The surface this antibody Fv covers on the GYD domain-containing protein is mostly helical, with a hydrophobic patch of alanines, leucines and methionines bordered by charged and polar side chains.

Target: MTTYIMLANWTDKGVHAVKDSPRRLDAAKKALKDMDGEFKSFFLTMGQYDIVAVYEAPDDAVAARFNLQLGMMGNIRTRTLKAFPEAAYREIINSLG

Starting Fv: VH: EVKLVESGGDLVKPGGSLKLSCAASGFTVGDYYMSWVRQTPDKRLEWVATILPGRDITYYPDSVKGRFTISRDNAKNTLYLQMSSLKSEDTAMYYCARGSKDDPGFIDYWGQGTTVTVSS VL: DIELTQSPSSLTVTAGEKVTMSCKSSQSDDEIAWGDYDATWYQQKPGQPPKLLIYWTDVRQSGVPDRFTGSGSGRDFTLTISSVQAEDLAVYYCQNAFLGRITFGAGTKLELK

A model of the two together, with the target as the first chain:
């Protein structure tokens, strides 16, 4: 399982029906679960991004498919970071010798 | 002003190949979802291909997958549809179609179309 | 595969009448929750390509008269023309998209007496 951080903004379409956004989130959670992934955290944010979420997926190909499917809905535009949780971060640092 | 001008429609035999072109002006073709949609003689509209903005990611219905290829040349601001293994059911008016930048869900501009006829 | 069923297949009305036509999707509850739950409407006049009327279920494209109104939700969508004009003679197509797949209805033909 690999960790990803999603940074998202509403598109004009996404804002047009923004009252549907909780239903869209619940559907996105189900779709990711069907791909053997899972949302870990979700935040409505103020500032440069409208949404920050953390999710896991089996590999980069699954994460890429999920991100493309989200984009094809037309409600959000995302930027995705591949992330290493603290334990993995510590292992990476220890591997430097 | 947005303009889409299709060309390359012709009479071809079953099993033949044809390449359609769509010259775009008034916008940059690489910035938009771009599609080909066909209208068969019975007036039904059928989607046949989409290419995503900014990437060469393409999408097709099962009826044409493996036979049709959508592509674009950003330098020429031109969209293409390469068709192969053509069948009589591919006979239609083929429209070049511009979607939006963010939503693949609708088409905001249609060309005038180019006619493809597949017959013996 | 998604099917869009438009009804009626044709309408004959007098100018000034109100017209309502429907578009129904075959999508499951799960597909509607996940995918696009909106409808797009196109007008195609004789000898012309289709023209966008309504997108996101109820947003009129620029230049479309106020007499055209889109509505609906879930699987059921409606196009209403509040007072039909002579220039509205056309075939009207609904369209939906799900995960990049674009589906069109068979159309409703509007004729004037």

Numbering runs sequentially along each chain, without an antibody scheme. Binder residues are marked VH or VL, and all others belong to the target. The structures are computer predictions, and every outcome is calculated from their interfaces rather than measured. Each mutant is built on and compared with the incumbent, meaning the best design so far.

With VL D58L included, the first mutant is predicted to fall far short of the incumbent. This CDR-L2 aspartate hydrogen-bonds to target H16, which leucine cannot do. Losing that bond is a plausible cause, although the mutant has no reliable pose in which to check.

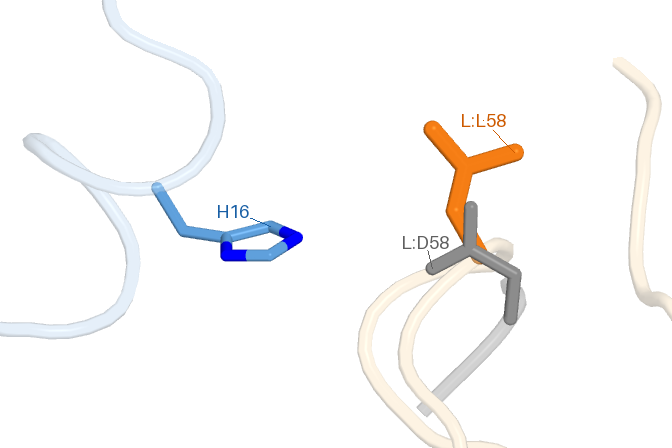
VL D58L beside target H16, with the old side chain in gray, the new one in orange and target residues in blue. Each close-up shows one of several predicted models, with close polar atoms joined by dashes; the description keeps to bonds found in a majority of the models.

VL G100R likely makes a looser binder than the incumbent. The glycine, in CDR-L3, just grazes target M72. A long, charged arginine may be hard to fit against that hydrophobic surface, but its placement is too uncertain to say.

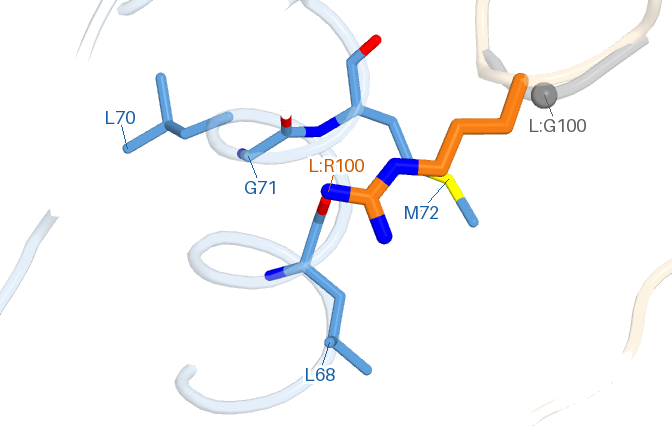
VL G100R laid onto the earlier design's pose, near target L68, L70, G71 and M72.

The computed effect of VH G30S with VL D36V is favorable, and this mutant becomes the incumbent. VH position 30, in CDR-H1, has no stable contact with either residue. In CDR-L1, the aspartate only brushes target K13 and M73, whereas valine rests against D20. Removing a negative charge near a target aspartate could help, though the two replacements are not tested apart.

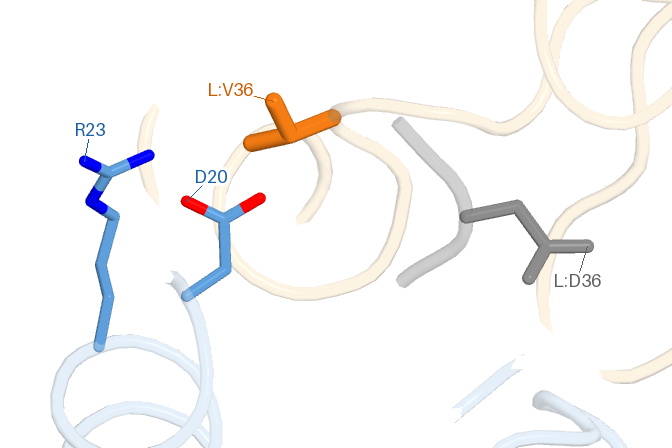
VL D36V near target D20 and R23, with the old binder laid onto the new pose.

VL W34F is predicted to reduce affinity. This CDR-L1 tryptophan spreads across target A27, A28, A31, L70 and M73. Phenylalanine keeps A31, L70 and M73 and picks up Q69, but lets go of A27 and A28, while VH I57 comes away from L68. The larger ring system probably covers this patch better.

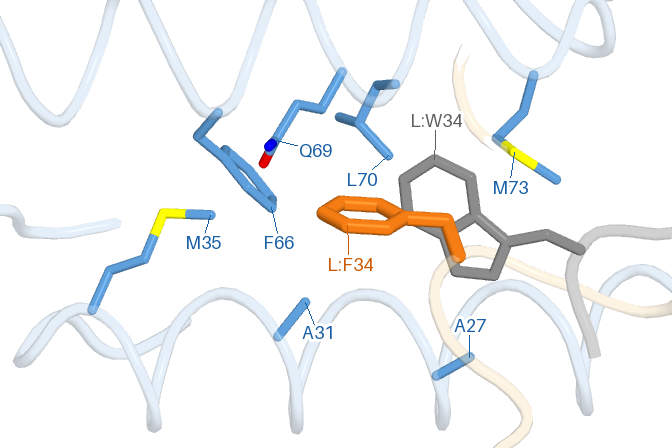
VL W34F among target A27, A31, Q69, L70 and M73, with the old binder laid onto the new pose.

As long as it carries VH D103W, the binder is expected to underperform the incumbent. The CDR-H3 aspartate lies against target K13 and forms a salt bridge with it. Tryptophan adds bulk and removes the charge, which presumably explains the loss, though no dependable pose emerges.

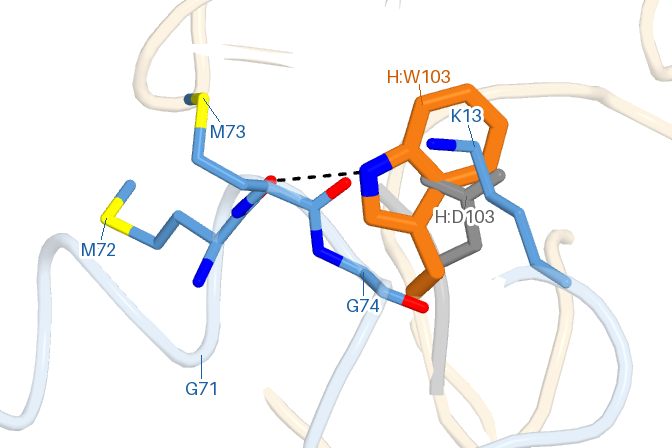
VH D103W with target K13 and the stretch from G71 to G74.

VL E31L likely loosens binding relative to the incumbent. Neither glutamate nor leucine holds a consistent contact from this CDR-L1 position, so the contacts do not explain the result.

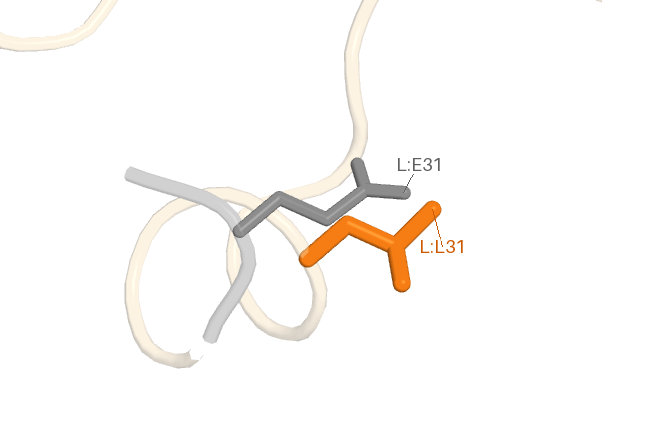
VL E31L, with no target residue close enough to draw.

For VH T58S together with VL Y37N, the predicted effect on binding is favorable, and both are carried forward. VH position 58, in CDR-H2, makes no lasting contact before or after. The CDR-L1 tyrosine leans on target D20 and R23 in the starting design but has already lost those contacts in the incumbent, and asparagine makes none. The gain has no evident source at the interface.

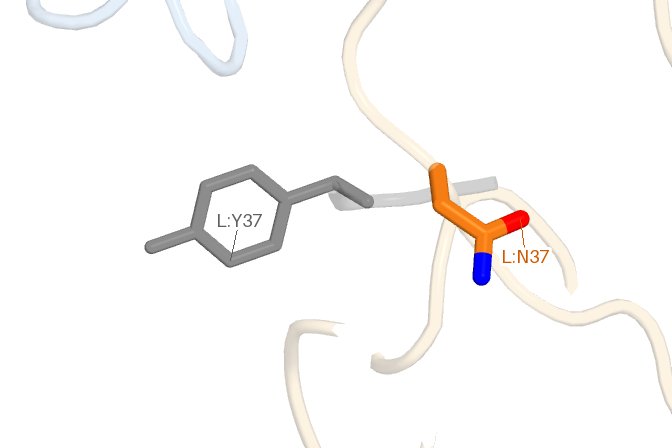
VL Y37N with the old binder laid onto the new pose and no target residue within drawing range.

VH D103Y plus VL V36Q comes out as affinity-reducing in the prediction. Tyrosine touches target K13, M72 and G74 but gives up the salt bridge. Glutamine trades the valine's contact, now with R24, for packing against M73 and hydrogen bonds to the backbone of M72 and M73. The VL G35 backbone also gains a hydrogen bond to K13, while VH I57 loses L68 and VH D102 loses T11. The new hydrogen bonds apparently do not repay the losses.

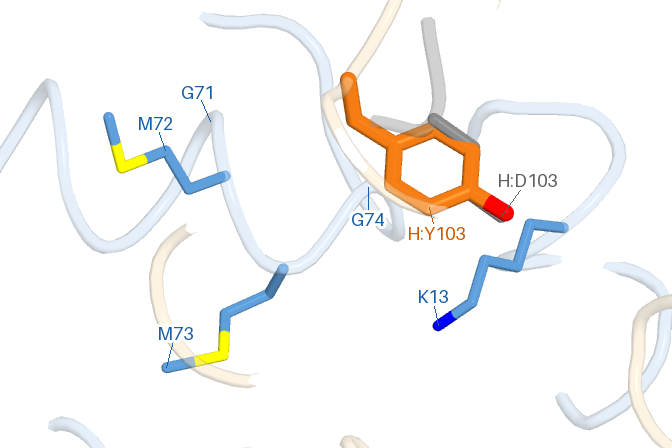
VH D103Y beside target K13, M72, M73 and G74.

With VL W34F and VL L99M included, the binder is predicted to trail the incumbent. Phenylalanine holds the three target alanines and exchanges L70 for M73. Methionine, in CDR-L3, meets Q69 and M73 just as leucine does. The backbones of VL I32 and VL A33 gain hydrogen bonds to R23, but these do not rescue the pair.

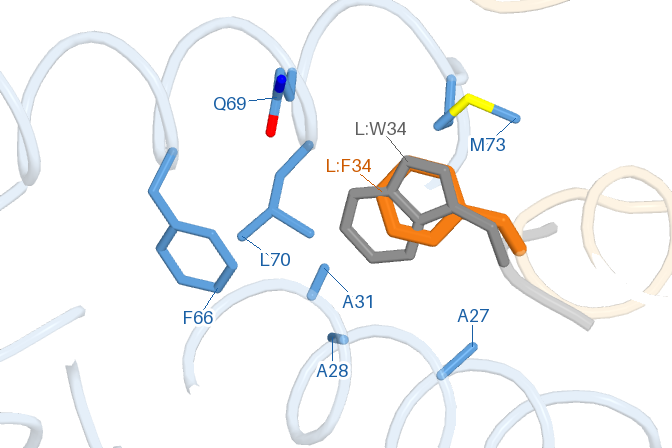
VL W34F against target A27, A28, A31, L70 and M73.

VH R55H with VL F98G likely makes a far looser binder. The CDR-H2 arginine only skims target L68, and histidine has no steady partner. The CDR-L3 phenylalanine sits against M73, a contact that disappears with glycine. Aromatic rings pack well on methionine, so the missing ring is the stronger suspect, although neither replacement is tested alone.

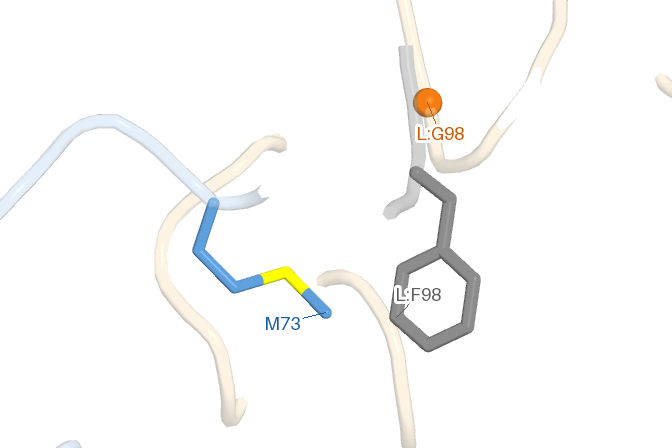
VL F98G next to target M73.

VL W34F alone, on the current incumbent, has an unfavorable computed effect. Phenylalanine retains the tryptophan's contacts with target A27, A28, A31 and L70 and even adds M73. It therefore loses without any help from VL L99M, and I infer that the area of ring buried matters more than how many neighbors it reaches.

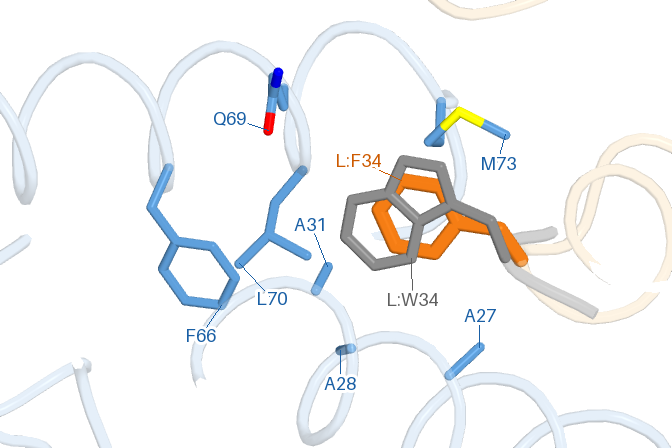
VL W34F with target A27, A28, A31, F66, Q69, L70 and M73.

VL W34I combined with VL W56D is predicted to cut affinity sharply. The first tryptophan covers the target alanines and L70, while the second, in CDR-L2, lies across D12, K13 and H16. The mutant cannot be placed with confidence. It removes two broad aromatic faces and may put an acid near D12, either of which could be costly.

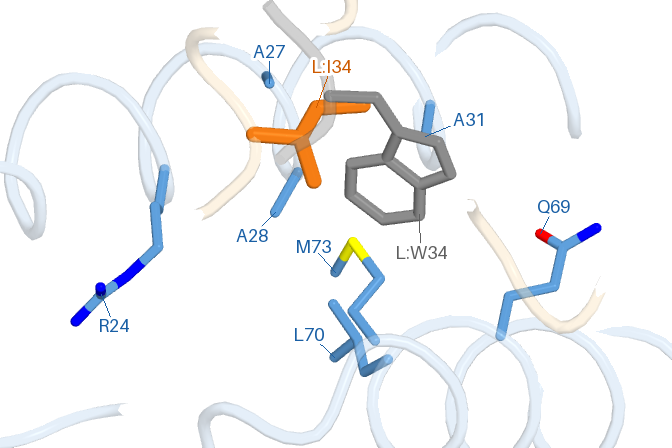
VL W34I near target R24, A27, A28, A31, L70 and M73.

With VL V36G included, the binder is expected to outbind the incumbent, and it takes over that role. Valine rests on target R24, whereas glycine makes only glancing contact with M73, and VL W34 loses L70. Less packing does not readily explain a gain. Perhaps glycine lets CDR-L1 settle into a more comfortable shape.

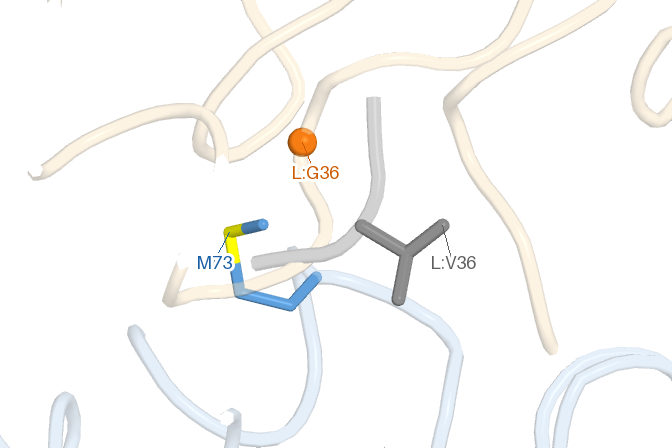
VL V36G near target M73, with the old binder laid onto the new pose.

VH D103Y with VL W56E likely binds far more loosely than the incumbent. Tyrosine adds target M72 and M73 to the aspartate's K13 and G74 contacts but forfeits the salt bridge. Glutamate keeps only K13 from the tryptophan's D12, K13 and H16. Although VL W34 regains L70, VL D58 loses its hydrogen bond to H16, VH I57 leaves L68 and VH D102 leaves T11, suggesting a disturbance across much of the interface.

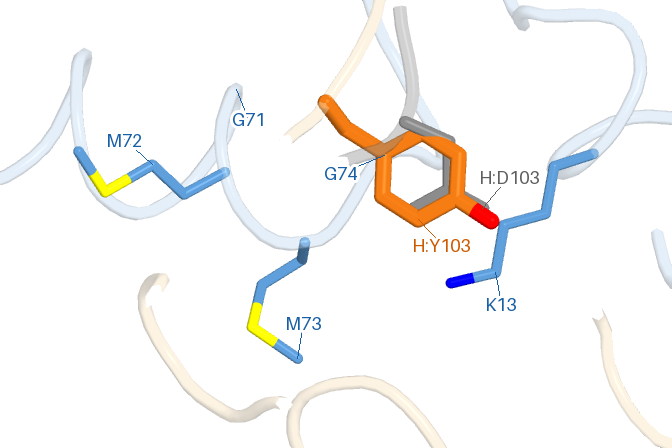
VH D103Y alongside target K13, G71, M72, M73 and G74.

The modelled effect of VL W34Q with VL W56E is strongly unfavorable. Where VL W34 spans target A27, A28, A31, Q69 and M73, glutamine reaches only A27. Glutamate holds K13 and H16 but drops D12. VH D103 also stops packing against K13, and VL D30 loses a salt bridge to K30. Flexible polar side chains seem poor substitutes for this pair of flat rings.

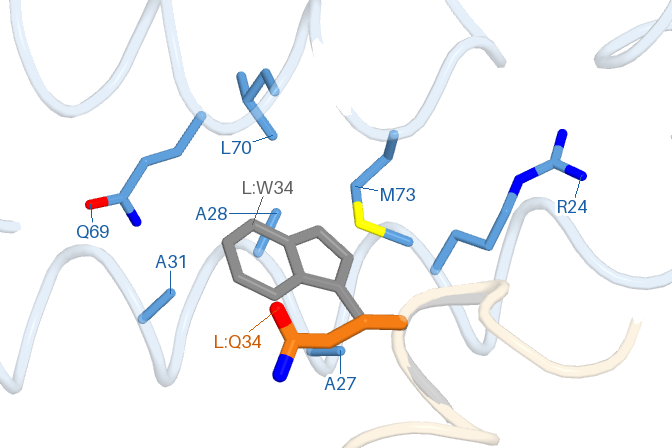
VL W34Q facing target A27, A28, A31, Q69 and M73.

VL G36L is predicted to lower affinity. In place of glycine's light touch on target M73, leucine lies against R24, as valine did. VL W34 recovers L70, but the backbone hydrogen bond between VL G100 and M72 is lost. A side chain here may shift the Fv enough to spoil contacts elsewhere.

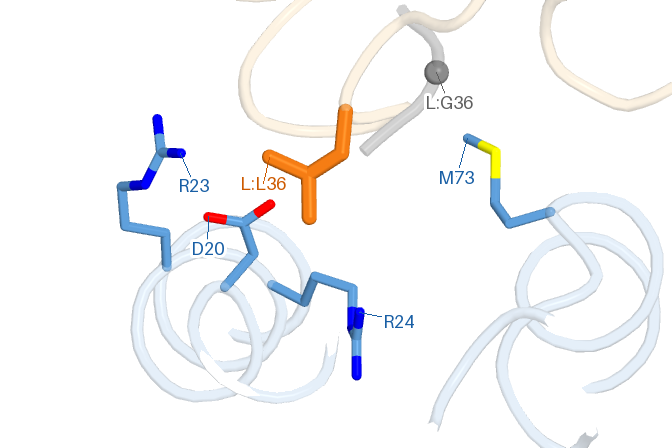
VL G36L near target D20, R23, R24 and M73.

The best design overall carries VH G30S, VH T58S, VL D36G (by way of valine) and VL Y37N. It is predicted to bind far better than the start, with moderate confidence in the modelled interface.

Final Fv: VH: EVKLVESGGDLVKPGGSLKLSCAASGFTVSDYYMSWVRQTPDKRLEWVATILPGRDISYYPDSVKGRFTISRDNAKNTLYLQMSSLKSEDTAMYYCARGSKDDPGFIDYWGQGTTVTVSS VL: DIELTQSPSSLTVTAGEKVTMSCKSSQSDDEIAWGGNDATWYQQKPGQPPKLLIYWTDVRQSGVPDRFTGSGSGRDFTLTISSVQAEDLAVYYCQNAFLGRITFGAGTKLELK

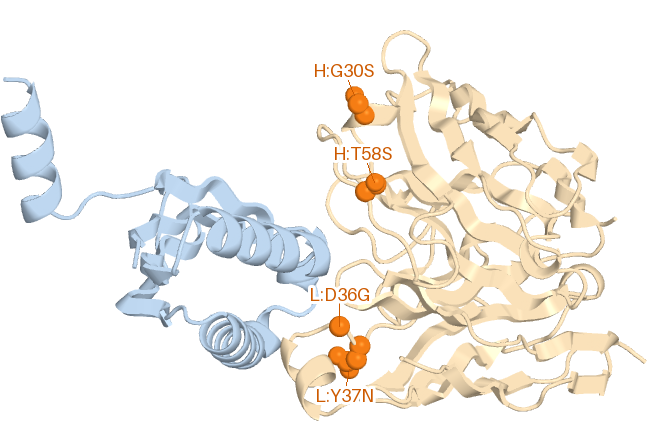
The whole final complex, with the target in pale blue, the binder in pale orange and side chains that differ from the start as orange spheres.

For this target, the predictions favor broad aromatic cover of the hydrophobic patch, above all tryptophan at VL 34 over A27, A28 and A31, where even phenylalanine falls short. They also favor keeping VL W56 across D12, K13 and H16 and VL F98 against M73, though that evidence comes from double mutants. At the polar edge they prefer aspartates, with VH D103 paired to K13 and VL D58 to H16. VH I57, VH Y59, VH P104 and VL L99 add packing along the L68 to M73 stretch, and VL D38 also pairs with K13.

Glycine is the preferred residue among those tried at VL 36 and VL 100, and VL E31 is worth keeping despite its lack of steady contacts. The things to avoid are adding bulk at those glycines, shrinking the aromatics, and trading the VH 103 or VL 58 aspartate for a hydrophobic or aromatic side chain, even one that touches more of the target.